# Tuning a minibinder against a bacterial thioesterase domain-containing protein

Target, a bacterial thioesterase domain-containing protein: MDTISEHAAAHSKALIEHPYQRYCGLELLEQRTGYCKCRFEVTEAIDNLSHTLHGGVIYSMLDVASMLATLPLLAADEYALTNSFSSSLMSATSLRTEVVIEAEVIRSGRNLIFTQSSAWKTGPQGKRTQIASAQLSKLRFKRQW

Starting binder: SKEWFKQAFKEAIEILHMLGATREQLEDFYEEFKEVLEEIDEDFSELIEELKEFLEEFLEENQ

Predicted starting complex, target first:
């Protein structure tokens, strides 16, 4: 059984329930060490002038998903923060479309964590289309005050 | 690219320092960054030396 620690669960809950994530409608579907799966629906609150998903929202949700994949790897006194983010937008996504994001830790080191995230939509015949991808690096450090 | 790695390293060192990383922690970060670069199928030896020089200078200036 892949059970995440109490501190990782608490941090993940705080992240998911933060006002911005709630505004975007992000829901956590699955989380385990080094992996997560999330979803949200494209609403008018997060669209653009063409009534498709705002690019900035997809970038931020890719980043949040990568952190949710990372949190179970961190000790209680550790933090991580994204220091590099590279992304490609591949397809526009219309209103009322469900977006599924998967994130995976590729490499977990002493000071550096590398992740990748991908976002997908499903068409009428069950055909999955990739909407975006991201590759990220995160700094891993201990809080010292 | 070489310039991307260099900028990423410099920014990371500055961030870690502001967050309270010790000299030992910054040196360990360099060693891991070097390990990552050495695993890439491309010759980064000149960059690795440049990063070491940057770190040494940074540590001297932030005594």

The site is a set of target strands plus the G109–R110–N111 loop. The binder's first helix lies against S84, L139 and F141, while its second meets the loop, R107, L112 and F114. The binder has 63 residues, so any higher number belongs to the target.

Nothing here is measured in a lab: structures and outcomes are both computed predictions. Each mutant is built on and compared with the baseline, the best design so far.

## 1. E11N + A12G

E11 has no steady target contact, and A12 rests on L139. This variant is predicted to outperform the baseline by a wide margin, and replaces it.

N11 hydrogen-bonds to the N83 backbone, while G12 only grazes N83 and L139. W4 gains a hydrogen bond to S84 and packing against F114 and Q135. Losing the methyl may let the helix settle closer, though either change could be responsible.

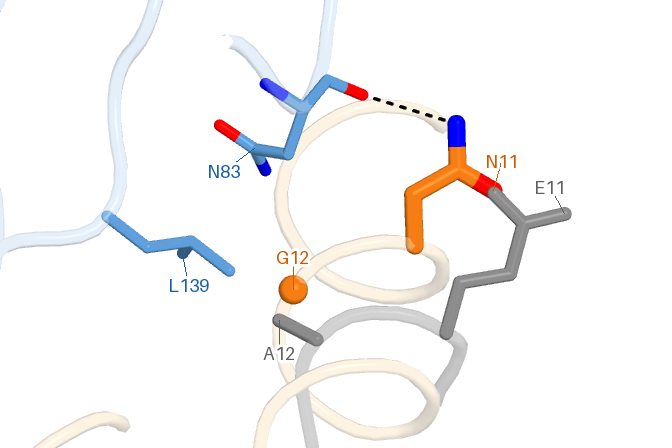
A12G and E11N near N83 and L139, with old side chains gray, new ones orange and target residues blue. In every panel, a dashed line is a polar contact in that particular model; the discussion ignores those that don't recur across predictions.

## 2. K2R + F5Y + A8T

K2 makes no lasting contact, F5 brushes F114, and the A8 backbone hydrogen-bonds to N83. Together these changes favor predicted binding and are carried forward.

T8 keeps the backbone bond, and also packs and hydrogen-bonds with S84. R2 stays clear and Y5 is marginal, so threonine's small polar side chain is the likeliest contributor.

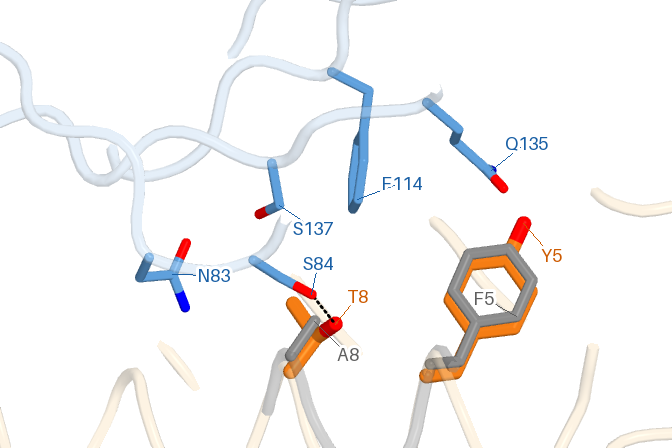
A8T and F5Y with N83, S84, F114, Q135 and S137.

## 3. W4L + L16W + E32Y

W4 covers S84, F114 and Q135–S137, and L16 touches L139. E32 lies along G109–L112, hydrogen-bonding to N111 and the loop backbone. Predicted binding deteriorates sharply.

No reliable docked structure emerges. Losing a broad aromatic surface and a carboxylate suited to backbone NH groups could each be costly.

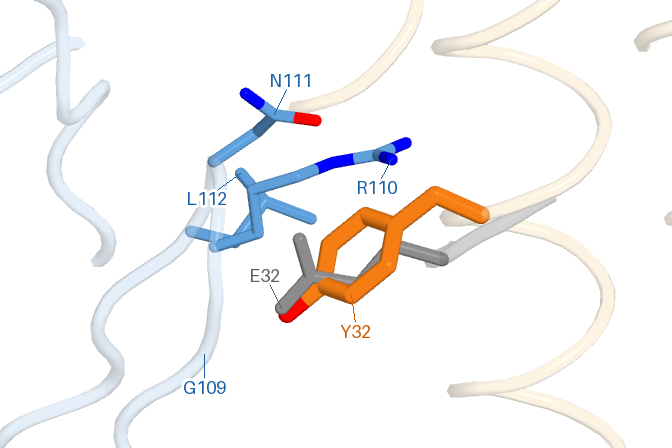
E32Y beside G109, R110, N111 and L112.

## 4. L19I + E32L

L19 sits against F141, and E32 holds the loop. The predicted effect is strongly unfavorable.

The binder's placement becomes uncertain. Leucine cannot make glutamate's side-chain hydrogen bonds, which looks more serious than exchanging leucine for isoleucine.

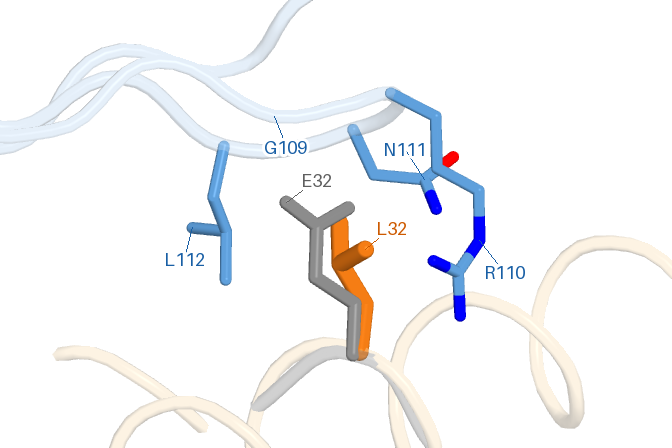
E32L near G109–L112, with the mutant laid onto the earlier pose.

## 5. W4Y + F33H

W4 spans the strands from S84 to S137, and F33 contacts L112. This variant falls far below the baseline in predicted binding.

Y4 retains only its S84 contacts, and T8 loses its hydrogen bond there. H33 still touches L112. Both replacements are more polar, which may suit the surface around L112 and F114 poorly.

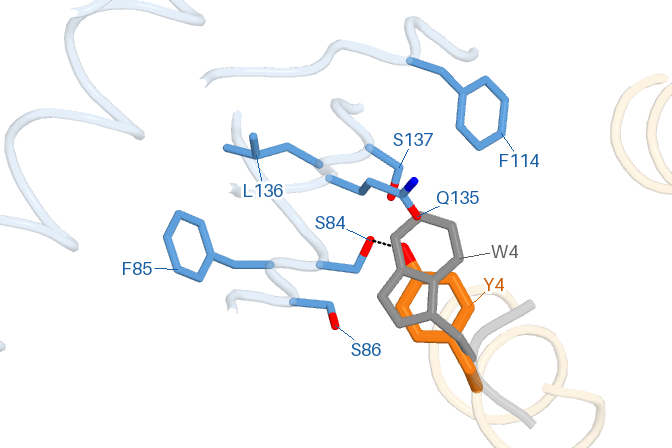
W4Y with S84–S86, F114 and Q135–S137.

## 6. D28E + E32Q

D28 forms a salt bridge with R110 and a hydrogen bond with N111, next to E32's loop contacts. The pair heavily disfavors predicted binding.

No dependable pose results. Conservative as they look, these changes lengthen one acid and neutralize the other, suggesting that the loop is particular about reach or charge.

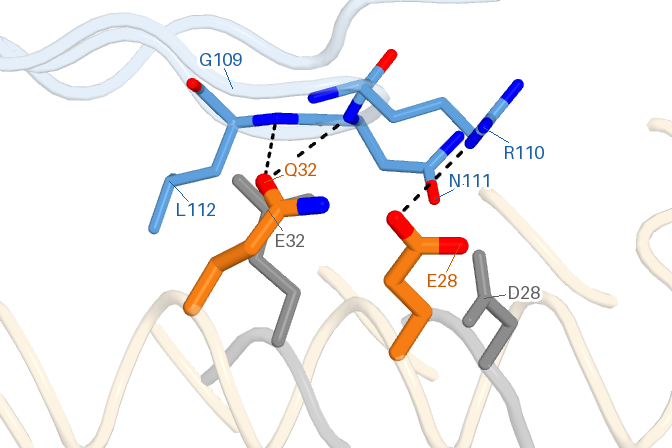
E32Q and D28E at G109–L112.

## 7. W4F + T8V + F29L + E32D

W4 and T8 share S84, F29 meets L112 and L139, and E32 binds the loop. Modelled binding drops steeply.

The complex is too uncertain to read. Valine lacks threonine's hydroxyl, and aspartate may be too short for the loop, but these effects cannot be separated from the smaller side chains at 4 and 29.

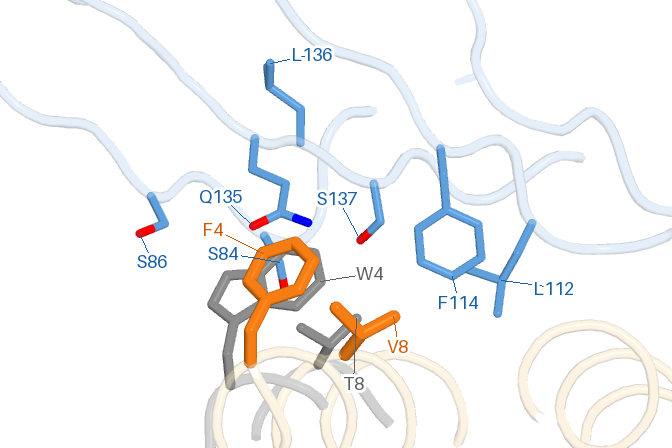
W4F and T8V with S84, S86, L112, F114 and Q135–S137.

## 8. L16K + E31Q + E32N

L16 rests on L139, E31 skims R110, and E32 hydrogen-bonds to the loop. The prediction is very unfavorable.

K16 reaches F141 and the R140 backbone, and Q31 remains peripheral. N32 keeps the loop backbone bonds but loses the one to the N111 side chain, while T8's backbone bond to N83 disappears. Removing acids beside R110 plausibly outweighs the new contacts.

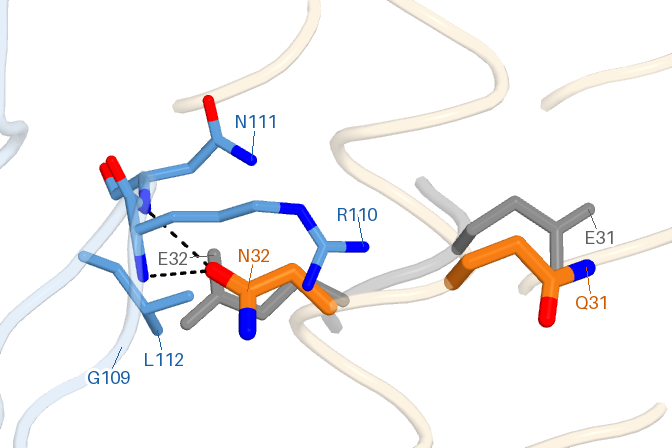
E32N and E31Q next to G109–L112.

## 9. W4L + D28H

W4 lies across the strands, and D28 pairs with R110. This variant is computed to underperform the baseline badly.

It has no trustworthy placement. Leucine offers less surface than tryptophan and histidine cannot replace the negative charge, so both helices may lose their hold.

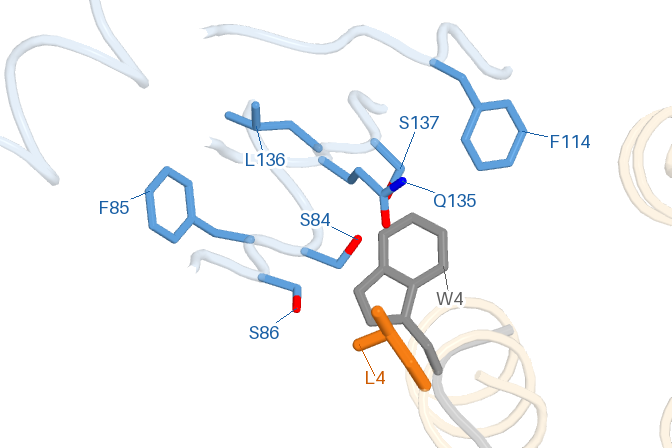
W4L with S84–S86, F114 and Q135–S137.

## 10. N11E + G12D + I40N

N11 and G12 lightly touch N83, G12 also grazes L139, and I40 has no steady contact. These changes strongly disfavor predicted binding.

No clear pose is found. The starting design docks with E11, so I suspect D12, which puts charge and bulk close to hydrophobic L139.

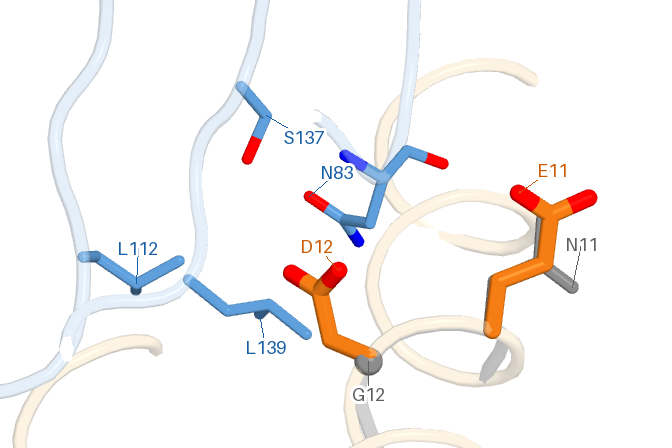
N11E and G12D near N83, L112, S137 and L139, with the mutant laid onto the earlier pose.

## 11. L19Q + E39Q

L19 contacts F141, and E39 forms a salt bridge with R107. Predicted binding deteriorates, though not drastically.

Q19 still meets F141, and Q39 hydrogen-bonds to R107. Giving up the charge pair may explain the decline, as could the reduced hydrophobicity at 19.

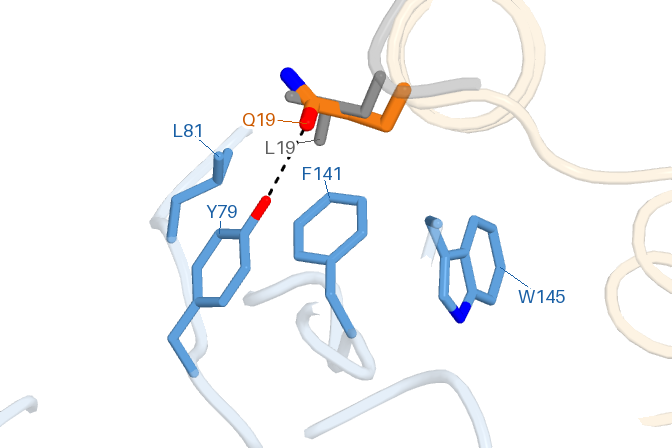
L19Q with Y79, L81, F141 and W145.

## 12. G12S + E32Y + E39K

G12 sits near N83 and L139, E32 on the loop, and E39 against R107. The computed effect is highly unfavorable.

Docking is unresolved. Besides removing the loop-binding acid, this mutant adds bulk at 12 and a lysine that probably repels R107.

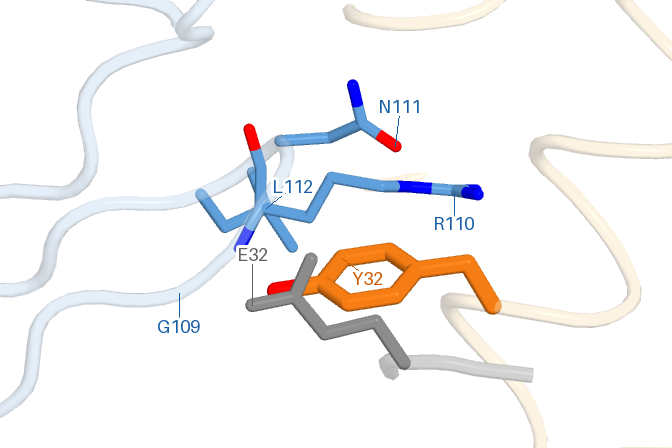
E32Y against G109–L112.

## 13. T8L + G12Y + E39D

T8 bonds to N83 and S84, G12 skims L139, and E39 pairs with R107. The variant trails the baseline by a long way in predicted binding.

No convincing complex forms. Larger residues at 8 and 12 could prop the helix off the strands, and D39 has less reach.

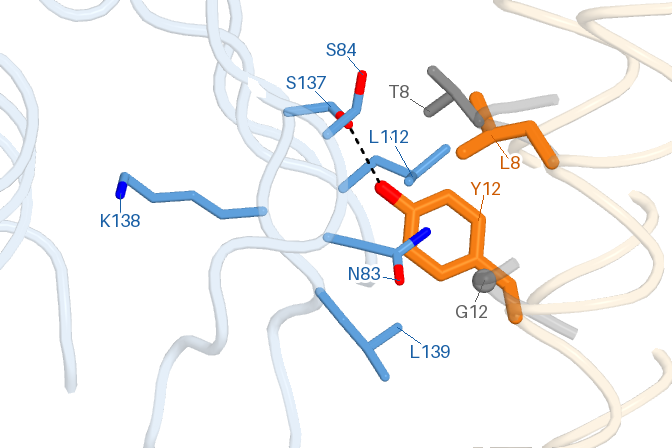
G12Y and T8L with N83, S84, L112 and S137–L139.

## 14. L16R + L19H + I40Q

L16 touches L139, L19 touches F141, and I40 makes no lasting contact. The combination favors predicted binding and becomes the baseline.

R16 packs on N111 and F141 and hydrogen-bonds to the N111 and R140 backbones. H19 keeps F141 and adds a hydrogen bond to Y79, while Q40 stays clear. This edge seems to reward side chains that both pack and hydrogen-bond. E32 also gains a bond to the L112 backbone.

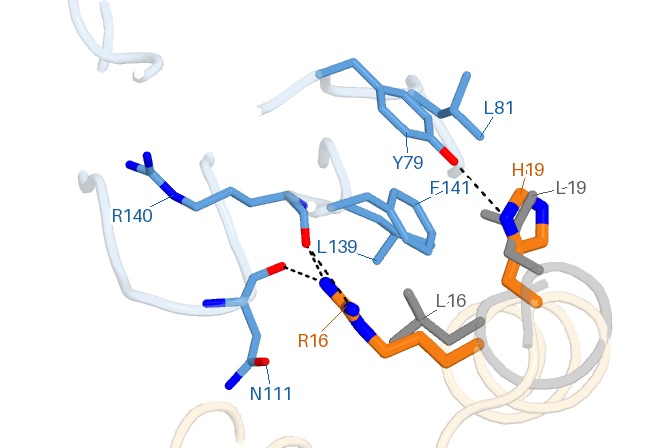
L16R and L19H with Y79, L81, N111 and L139–F141.

## 15. W4R + F29W

W4 covers S84, S86, F114 and Q135–S137, while F29 meets N111, L112 and L139. Predicted binding worsens greatly.

W29 retains those partners, but R4 has no steady contact and T8 leaves S84. This end of the first helix apparently shifts without its aromatic anchor.

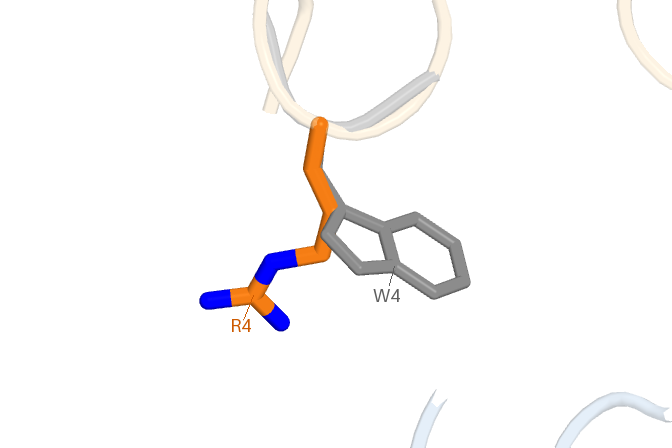
W4R, with the old binder laid onto the new pose and no target residue close enough to draw.

## 16. T8Y + D28Y + E32L + E35D

T8 contacts N83 and S84. D28, E32 and E35 engage the loop, and the last two also pair with R107. The predicted result is severely unfavorable.

There is no credible pose. Much of the acidic face is removed or shortened, and Y8 probably crowds the strands.

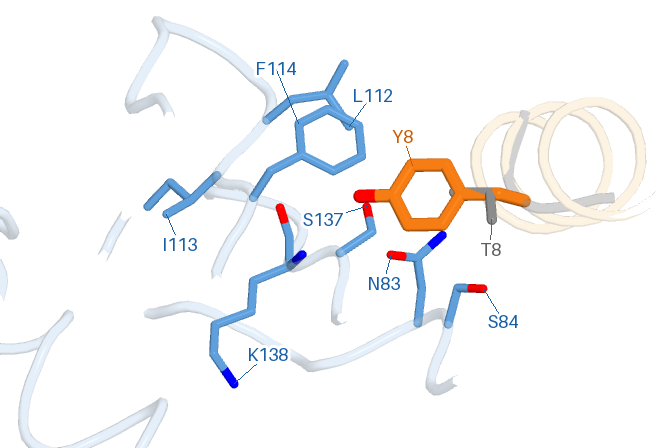
T8Y near N83, S84, L112–F114, S137 and K138, with the mutant laid onto the earlier pose.

## 17. E14R + F33M

E14 has no steady contact, and F33 packs against L112 and F114. This variant outperforms the baseline in the prediction and is kept.

R14 stays off the target and M33 only brushes L112. W4 loses its S84 hydrogen bond and S86 contact, and T8 stops packing on S84. The contacts do not explain the gain.

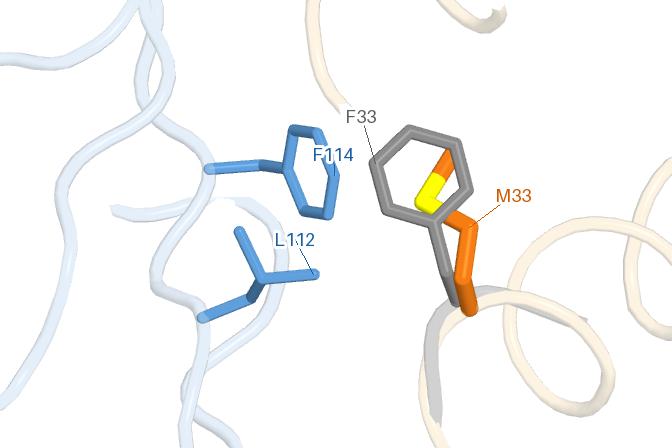
F33M beside L112 and F114.

## 18. W4F + M18Q + Q25D + F29L

W4 lies on S84, F114 and Q135–S137, and F29 on N111, L112 and L139. M18 and Q25 make no steady contact. These changes favor modelled binding and join the baseline.

F4 keeps tryptophan's partners, L29 releases L139, and Q18 and D25 stay clear. N11 and R16 each lose a hydrogen bond, but T8 now packs on L112 and S137 and hydrogen-bonds to S137. Smaller side chains may let it seat differently. W4F and F29L also appear in mutant 7, so that loss probably reflects T8V, E32D or the earlier background.

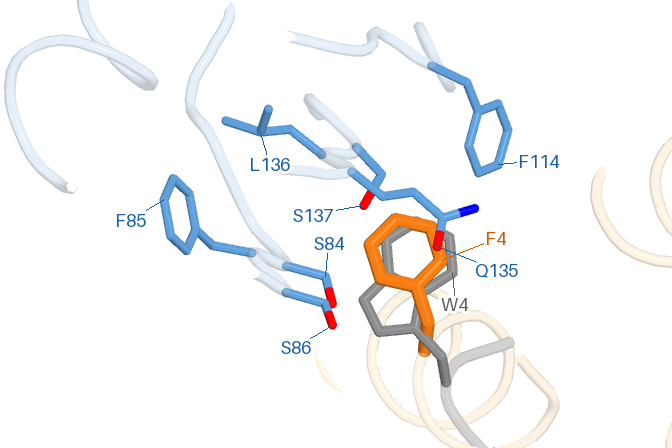
W4F with S84–S86, F114 and Q135–S137.

## 19. T8L + R16L + H19F + L29F

T8 hydrogen-bonds to N83 and S137, and R16 to N111 and R140. H19 touches F141, and L29 touches N111 and L112. Predicted binding deteriorates markedly.

L16, F19 and F29 all find hydrophobic partners, but the hydrogen bonds at 8 and 16 vanish. L8 touches only F114, and F4 loses F114, Q135 and L136. Extra hydrophobic packing seems a poor substitute for the close, polar fit.

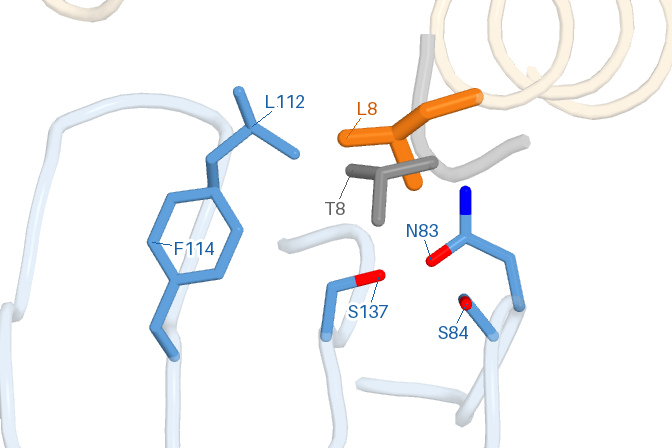
T8L with N83, S84, L112, F114 and S137.

## What this target wants

The best design is mutant 18, with a confidently modelled interface and predicted binding far better than the start: SREFYKQTFKNGIRIRHQHGATREDLEDLYEEMKEVLEEQDEDFSELIEELKEFLEEFLEENQ

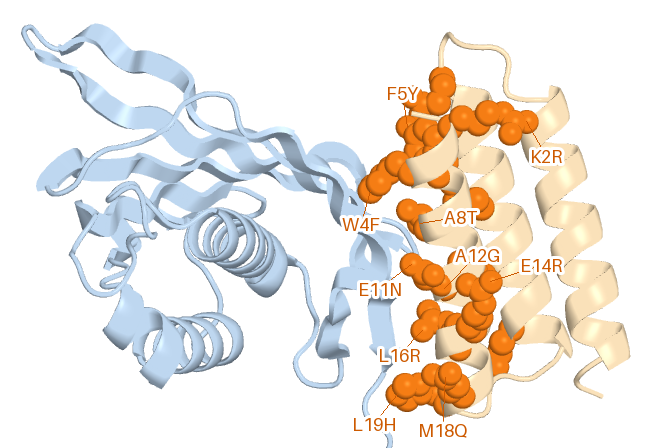
The final complex, with the target pale blue, the binder pale orange and side chains that differ from the start as orange spheres.

On the first helix, the predictions favor phenylalanine or tryptophan at 4, over F114 and Q135–S137. They also favor small, polar threonine at 8, asparagine at 11 beside N83, and glycine at 12. Farther along, I15 covers L139 and F141, R16 hydrogen-bonds to N111 and the R140 backbone, and H19 rests on F141.

On the second helix, they favor acids facing R107 and R110: D28, E32, E35 and E39, with L29 and V36 packing on L112 and F114 respectively. E32 looks central, since every mutant replacing it is predicted to fare far worse, even with aspartate or glutamine.

The predictions argue against bulk at 8 or 12, leucine, tyrosine or arginine at 4, and loss of the acidic face. Every mutant combines changes, so these position-level preferences remain inferences.